User: How can a nanobody grip a site made of exposed backbone, scattered hydrophobic side chains and a few arginines? My target is the photosystem II reaction center protein Psb28.

Target sequence: MKAVIQFIKGIEETTIPIINITRSTDGSTGTATFTFEDASIFYTIVSPESEITGMFLIDKEGTLSTRDINAKFIQGKPKTLQAIYIMKNAEAWDRFMRFMERYSDENDLTFIRA

Starting nanobody: EVQLVESGGGLVQPGGSLRLSCAASGFTFSDYAMGWFRQAPGQEREFVALIAVDGGFTDYSDSAKGRFTISRDNAKNTVYLQMNSLKPEDTGVYFCAAGSFVVNHKRPEVYDYWGQGTQVTVSS

The two are predicted to dock like this:
């Protein structure tokens, strides 16, 4: 299964976000901030019942999700989506890292970590 | 407190060389990828070079390839940029950056820490 990001289930987000990842000093927690400039979902025709309820990180191991989503508007139109994904423990961190490896490989992005 | 302190900038004639240094403190240097960016007046910061945590991967901007060499000395907590065959187009403020988890390394936003920069001026 391809590693994909969705804001609405079933609709792949094709804009490559800016992803900033930080880890606590003791390695017990982490935070990833995803920033989508001109997210492709903004230009996709969706049904009225399809609303942005969160960000979903989907790969062969399943779905990671967050509801911490903020949109920024310019002239009344959404232009930026920012999502914050929190890794509450080492297991969550390792799972997110596996998603990032797959997503980065599939989108020809460098991913450099220790 | 994290600090990145660049040095080695200056005024140099076209065709000359400079070696920039960036001394790091306040974090485990060997866990961080290190990069160099530059900014000319009125321009956005642009990627120059990257070296991975273990030095096994490096990358350069098209303008830097063949002229600049990034290196690191983990014992001294220092990253270097050797700049040869300098051109007036290389003029700008050079910034050192550090990131422990760098996704798409040419984007400045993916780095955790930044230095204050050192001025490089290439003038005939």
């Amino acid at each position: 299964m391809k590693a994909v990001i969705q804001f609405i289930k079933g609709i792949e987000e094709t804009t490559i976000p800016i992803i900033n990842i930080t880890r606590s000093t003791d390695g017990s927690t982490g935070t990833a901030t995803f920033t989508f400039e001109d997210a492709s979902i903004f230009y996709t025709i969706v049904s009225p019942e399809s609303e942005i309820t969160g960000m979903f990180l989907i790969d062969k191991e399943g779905t990671l999700s967050t509801r911490d989503i903020n949109a920024k508007f310019i002239q009344g139109k959404p232009k930026t989506l920012q999502a914050i994904y929190i890794m509450k423990n080492a297991e969550a961190w390792d799972r997110f890292m596996r998603f990032m490896e797959r997503y980065s490989d599939e989108n020809d992005l460098t991913f450099i970590r220790a | 407190e994290v600090q990145l302190v660049e040095s080695g900038g200056g005024l140099v004639q076209p065709g000359g060389s400079l070696r920039l240094s960036c001394a790091a403190s306040g974090f485990t240097f060997s866990d961080y990828a290190m990069g160099w960016f530059r900014q000319a007046p009125g321009q956005e910061r642009e990627f120059v070079a990257l070296i991975a945590v273990d030095g096994g991967f490096t990358d350069y901007s098209d303008s830097a390839k063949g002229r600049f060499t990034i290196s690191r000395d983990n014992a001294k907590n220092t990253v270097y940029l050797q700049m040869n065959s300098l051109k007036p187009e290389d003029t700008g403020v050079y910034f050192c950056a550090a990131g422990s988890f760098v996704v798409n390394h040419k984007r400045p936003e993916v780095y955790d820490y930044w230095g204050q920069g050192t001025q490089v001026t290439v003038s005939s």

Expert: It has to satisfy polar groups while covering the greasy surface between them. With each chain numbered sequentially, the binder's CDR3 runs along the target's C-terminal tail, L109 to A114, and reaches the strand spanning target I18 to R23. CDR1 and CDR2 also touch the tail. All structures and outcomes here are computed, and none has been checked by experiment.

User: What does V53G in CDR2 do?

Expert: Predicted affinity decreases. Valine rests against target A114, which glycine hardly reaches. Binder S100 gains a backbone hydrogen bond with A114, but binder D31 loses its contact there. The lost packing probably outweighs the gain, and the starting design remains the current lead.

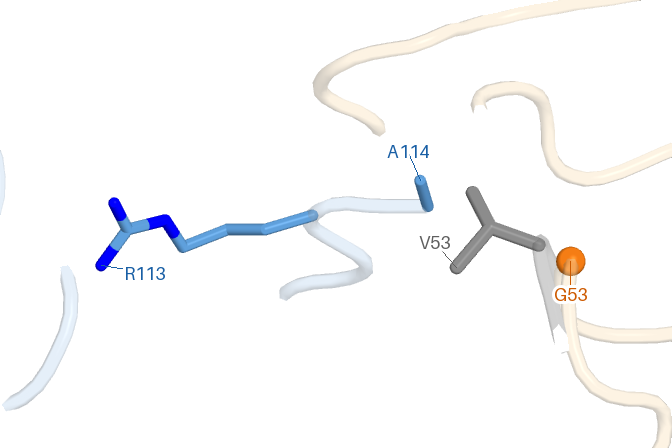
V53G is shown beside target R113 and A114, with the old side chain gray, the new one orange and target residues blue. Throughout, dashed lines are the polar contacts of just the one model drawn; the discussion ignores those that don't recur across predictions.

User: And L50D, also in CDR2?

Expert: This mutant is a far poorer predicted binder. Leucine lies against target I112, whereas the aspartate version cannot be placed reliably. A charge beside that hydrophobic side chain is likely costly.

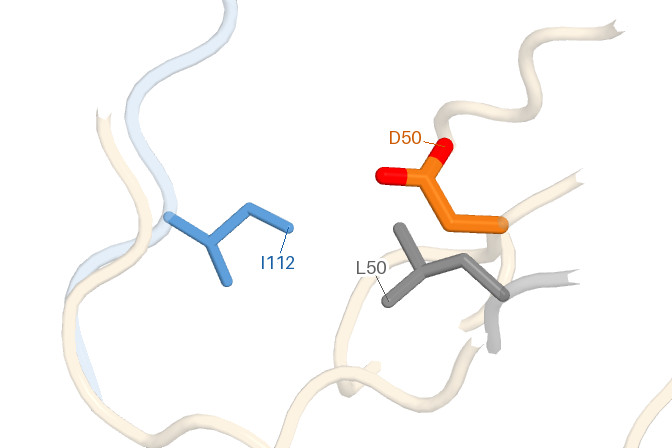
L50D is shown with target I112.

User: How does H105V in CDR3 fare?

Expert: It underperforms badly in silico. Histidine sits against target T110 and hydrogen-bonds with it. The mutant has no dependable pose, plausibly because valine offers neither a flat ring nor side-chain hydrogen bonding.

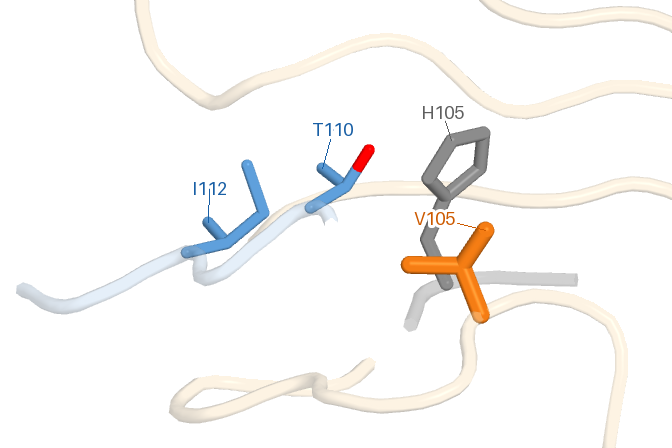
H105V appears with target T110 and I112.

User: What about A52W in CDR2?

Expert: It is predicted to be very damaging. Alanine only grazes target I112, and tryptophan yields no convincing complex. Light contact need not mean spare room, and the indole may simply not fit.

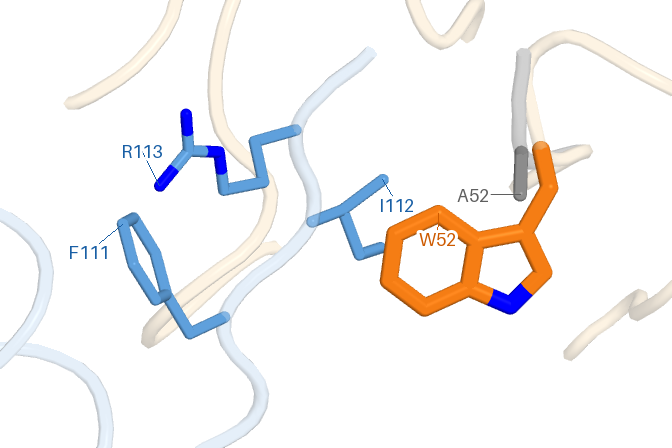
A52W is laid onto the current lead's pose near target F111, I112 and R113.

User: And A52M?

Expert: Predicted affinity again decreases sharply, and the binding geometry is uncertain. Even a flexible side chain cannot replace alanine near target I112, which suggests that this position needs to be small.

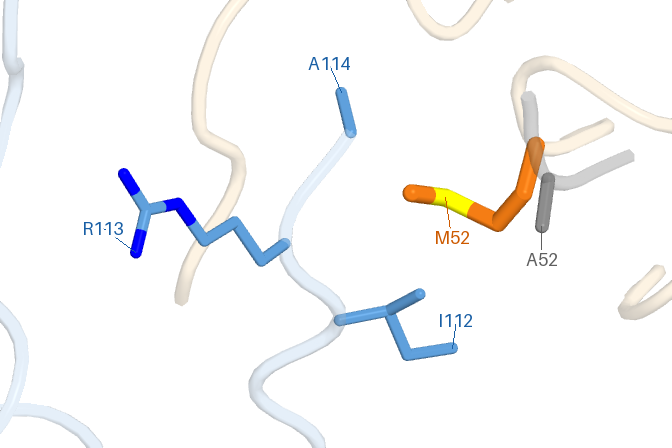
A52M is drawn with target I112, R113 and A114.

User: What happens with D31Y in CDR1?

Expert: The mutant underperforms by a wide margin in silico. Aspartate touches A114, the target's last residue, while tyrosine gives no trustworthy arrangement. Added bulk or lost charge could matter, but the contacts do not settle it.

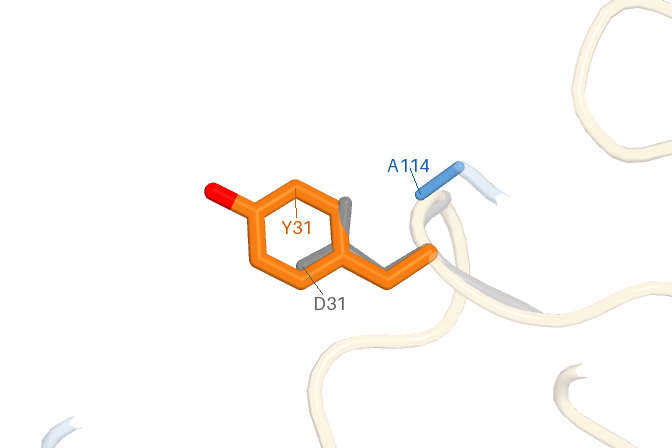
D31Y is overlaid on the current lead's pose beside target A114.

User: How about E109D in CDR3?

Expert: It is a much poorer predicted binder. Glutamate leans on target I18, and a hydrogen bond involving backbone links it to target N20. The mutant finds no reliable placement. Since the charge is unchanged, the shorter reach is the likely cause.

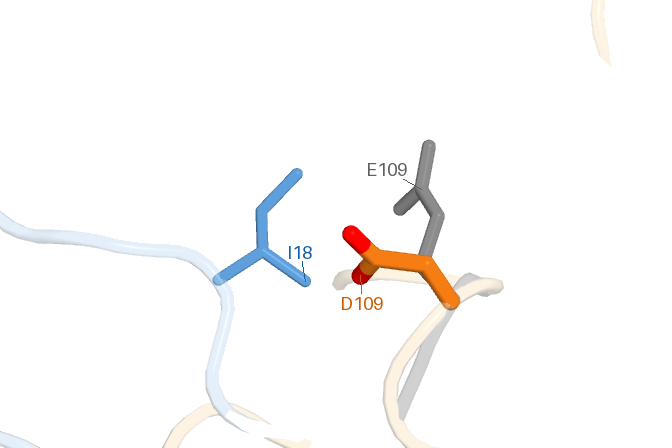
E109D is superimposed on the current lead's pose with target I18.

User: What does V110I do in that loop?

Expert: Predicted affinity decreases steeply. Binder V110 just brushes target I18, I19 and N20, and with isoleucine the complex is poorly defined. The extra carbon might disturb the loop, though such faint contacts explain little.

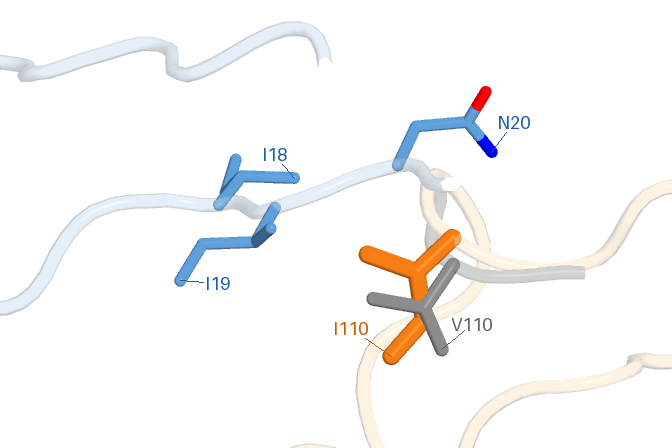
V110I is laid onto the current lead's pose beside target I18, I19 and N20.

User: And N104Q in CDR3?

Expert: This mutation is predicted to be highly damaging. Asparagine nestles against target L109 and pairs its backbone with target T110. Glutamine leaves the pose unresolved, perhaps because a longer side chain cannot fit while that pairing holds.

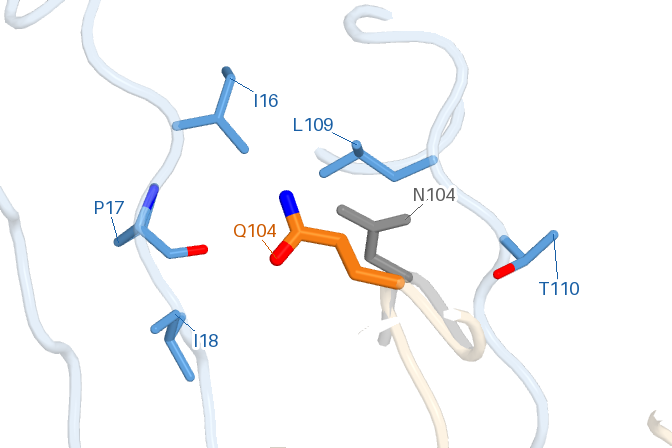
N104Q is overlaid on the current lead's pose among target I16, P17, I18, L109 and T110.

User: What about S100T, near the start of CDR3?

Expert: It strongly underperforms in silico. Serine makes only glancing contact with target I112, R113 and A114, and threonine gives no credible docking. A branch so near the backbone may alter the loop's shape.

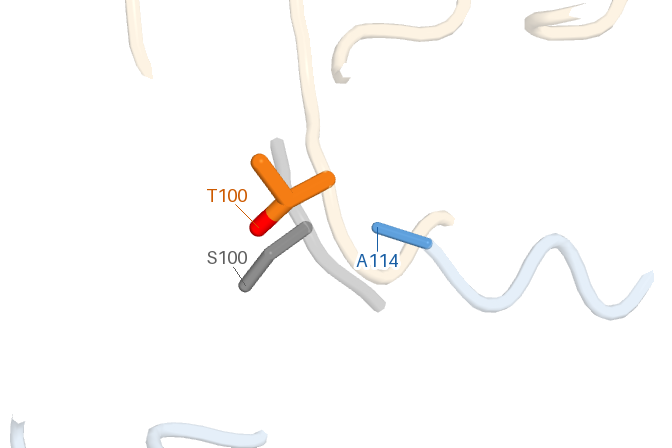
S100T is shown with target A114.

User: How does R107L in CDR3 compare?

Expert: Predicted affinity increases, and this mutant becomes the current lead. Arginine lies against target I18, while leucine scarcely touches it, so added packing is not the explanation. Removing a positive charge or a very flexible side chain beside a hydrophobic residue may help.

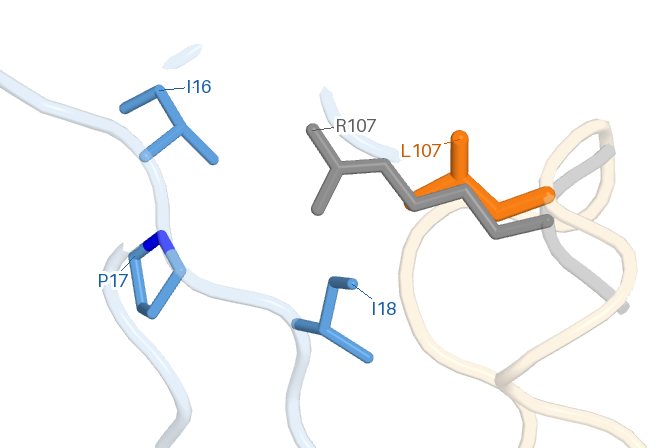
R107L appears beside target I16, P17 and I18.

User: What does F101Y in CDR3 do on that background?

Expert: It makes a better predicted binder and is carried forward with R107L. Both rings contact target I21, R23, W93, M97 and R113. Tyrosine preserves the aromatic packing, and its hydroxyl may suit the polar surroundings of the arginines, although no new hydrogen bond appears.

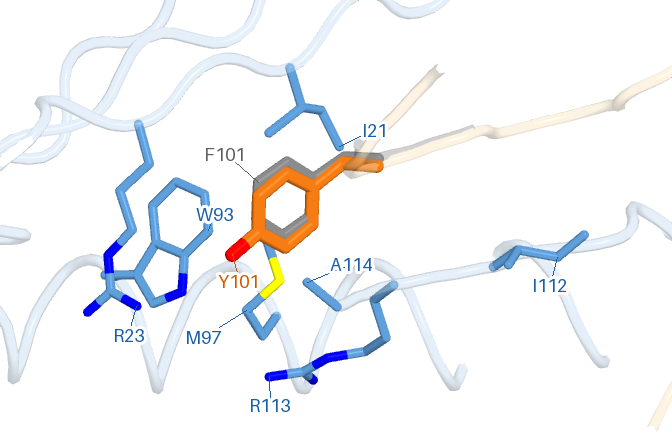
F101Y is drawn among target I21, R23, W93, M97, I112, R113 and A114.

User: And next door, V102Y?

Expert: Predicted affinity decreases greatly. Valine's backbone hydrogen-bonds to that of target I112, and the mutant has no well-supported pose. Valine favors an extended backbone, and a large ring may crowd this pairing.

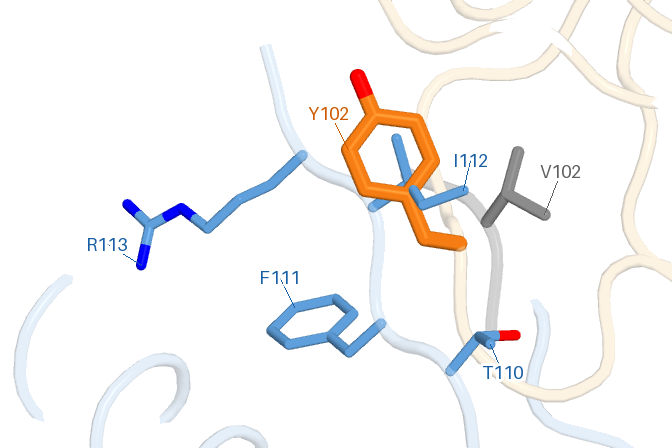
V102Y is superimposed on the current lead's pose along target T110, F111, I112 and R113.

User: How does H105S fare?

Expert: It is predicted to be severely damaging. Histidine's packing and hydrogen bonding at target T110 give way to an uncertain complex. Neither small, polar serine nor hydrophobic valine substitutes, suggesting that the ring's reach and polarity matter together.

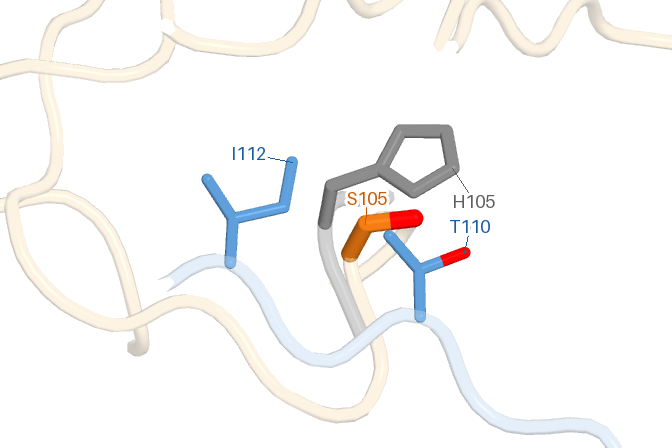
H105S is shown with target T110 and I112.

User: What does L50D do in the current lead?

Expert: It underperforms heavily in silico here too, again without a reliable pose. The CDR3 mutations apparently cannot compensate for exchanging leucine's hydrophobic contact with target I112 for a charge.

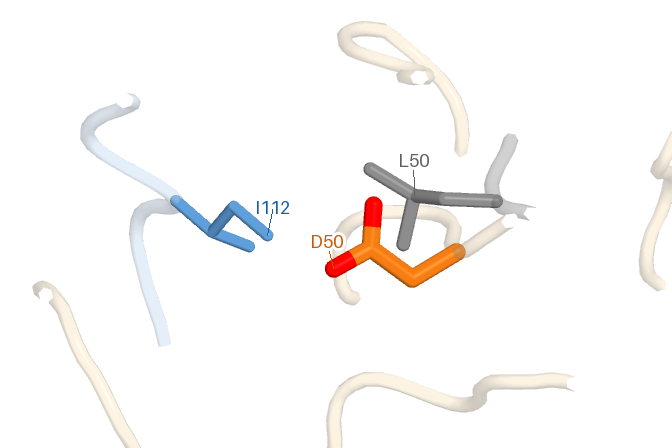
L50D is drawn beside target I112.

User: What about S100E?

Expert: It is predicted to be advantageous and joins the current lead. In the preceding lead, serine has a backbone hydrogen bond with target A114. Glutamate gives that up and only skims target I112, R113 and A114, but binder V53 gains contact with target R113, and binder H105 with target I112. The benefit may therefore come from how the neighboring loops settle. Unlike threonine, glutamate has no branch next to the backbone, though those mutations are made on different backgrounds.

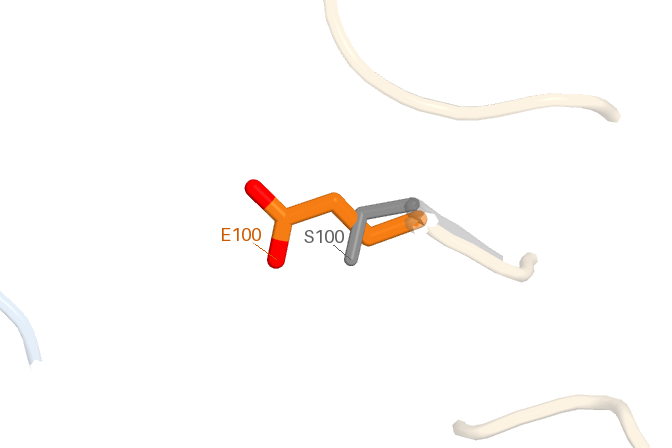
S100E is shown with no target residue close enough to be drawn.

User: And V103L in CDR3?

Expert: The result is a far poorer predicted binder, so valine stays. It fits against target I19, M100 and F111, whereas the leucine mutant cannot be positioned with confidence. Both are hydrophobic, so size and branching probably decide the fit.

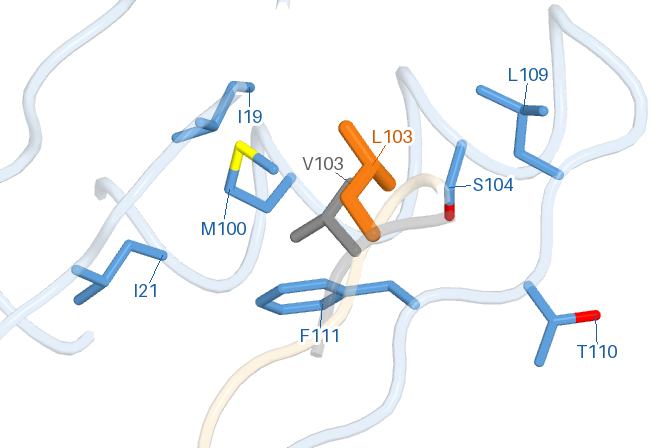
V103L appears among target I19, I21, M100, S104, L109, T110 and F111.

User: Which design comes out best overall?

Expert: S100E/F101Y/R107L, which far outperforms the starting design in silico and has a confidently predicted interface.

Its sequence: EVQLVESGGGLVQPGGSLRLSCAASGFTFSDYAMGWFRQAPGQEREFVALIAVDGGFTDYSDSAKGRFTISRDNAKNTVYLQMNSLKPEDTGVYFCAAGEYVVNHKLPEVYDYWGQGTQVTVSS

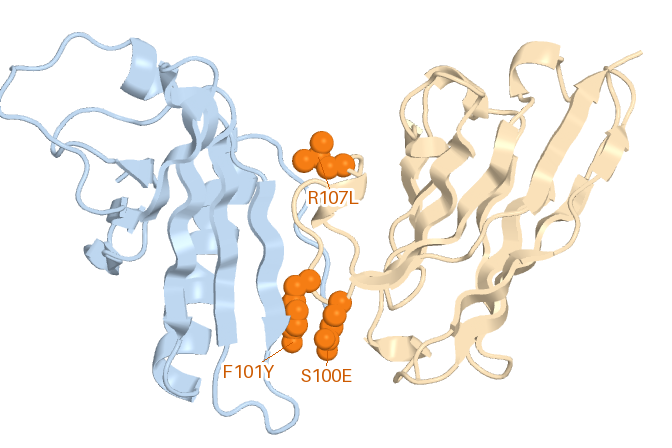
The whole final complex is shown with the target pale blue, the binder pale orange and the side chains that differ from the start as orange spheres.

User: So what does this target want from a binder?

Expert: The predictions favor a CDR3 that pairs with the backbone of the target's tail, binder V102 with target I112 and binder N104 with target T110. Around that pairing, they favor an aromatic ring at binder 101, preferably tyrosine, against target I21, R23, W93 and R113. A compact valine at binder 103 suits target I19, M100 and F111. Binder H105 supplies packing and hydrogen bonding at target T110, and binder E109 has the length to span target I18 and N20.

In CDR2, hydrophobic L50, V53 and F57 cover the tail, although no mutant probes F57. At the fringe of the interface, the models prefer glutamate at binder 100 and leucine at binder 107, even though neither makes much direct contact.

On the binder, the predictions argue against aspartate at 50, glycine at 53, bulky residues at 31, 52 or 102, and valine or serine at 105. They also warn against assuming that conservative mutations are safe in this CDR3: S100T, V103L, N104Q, E109D and V110I each differ by a single carbon, and each sharply decreases predicted affinity.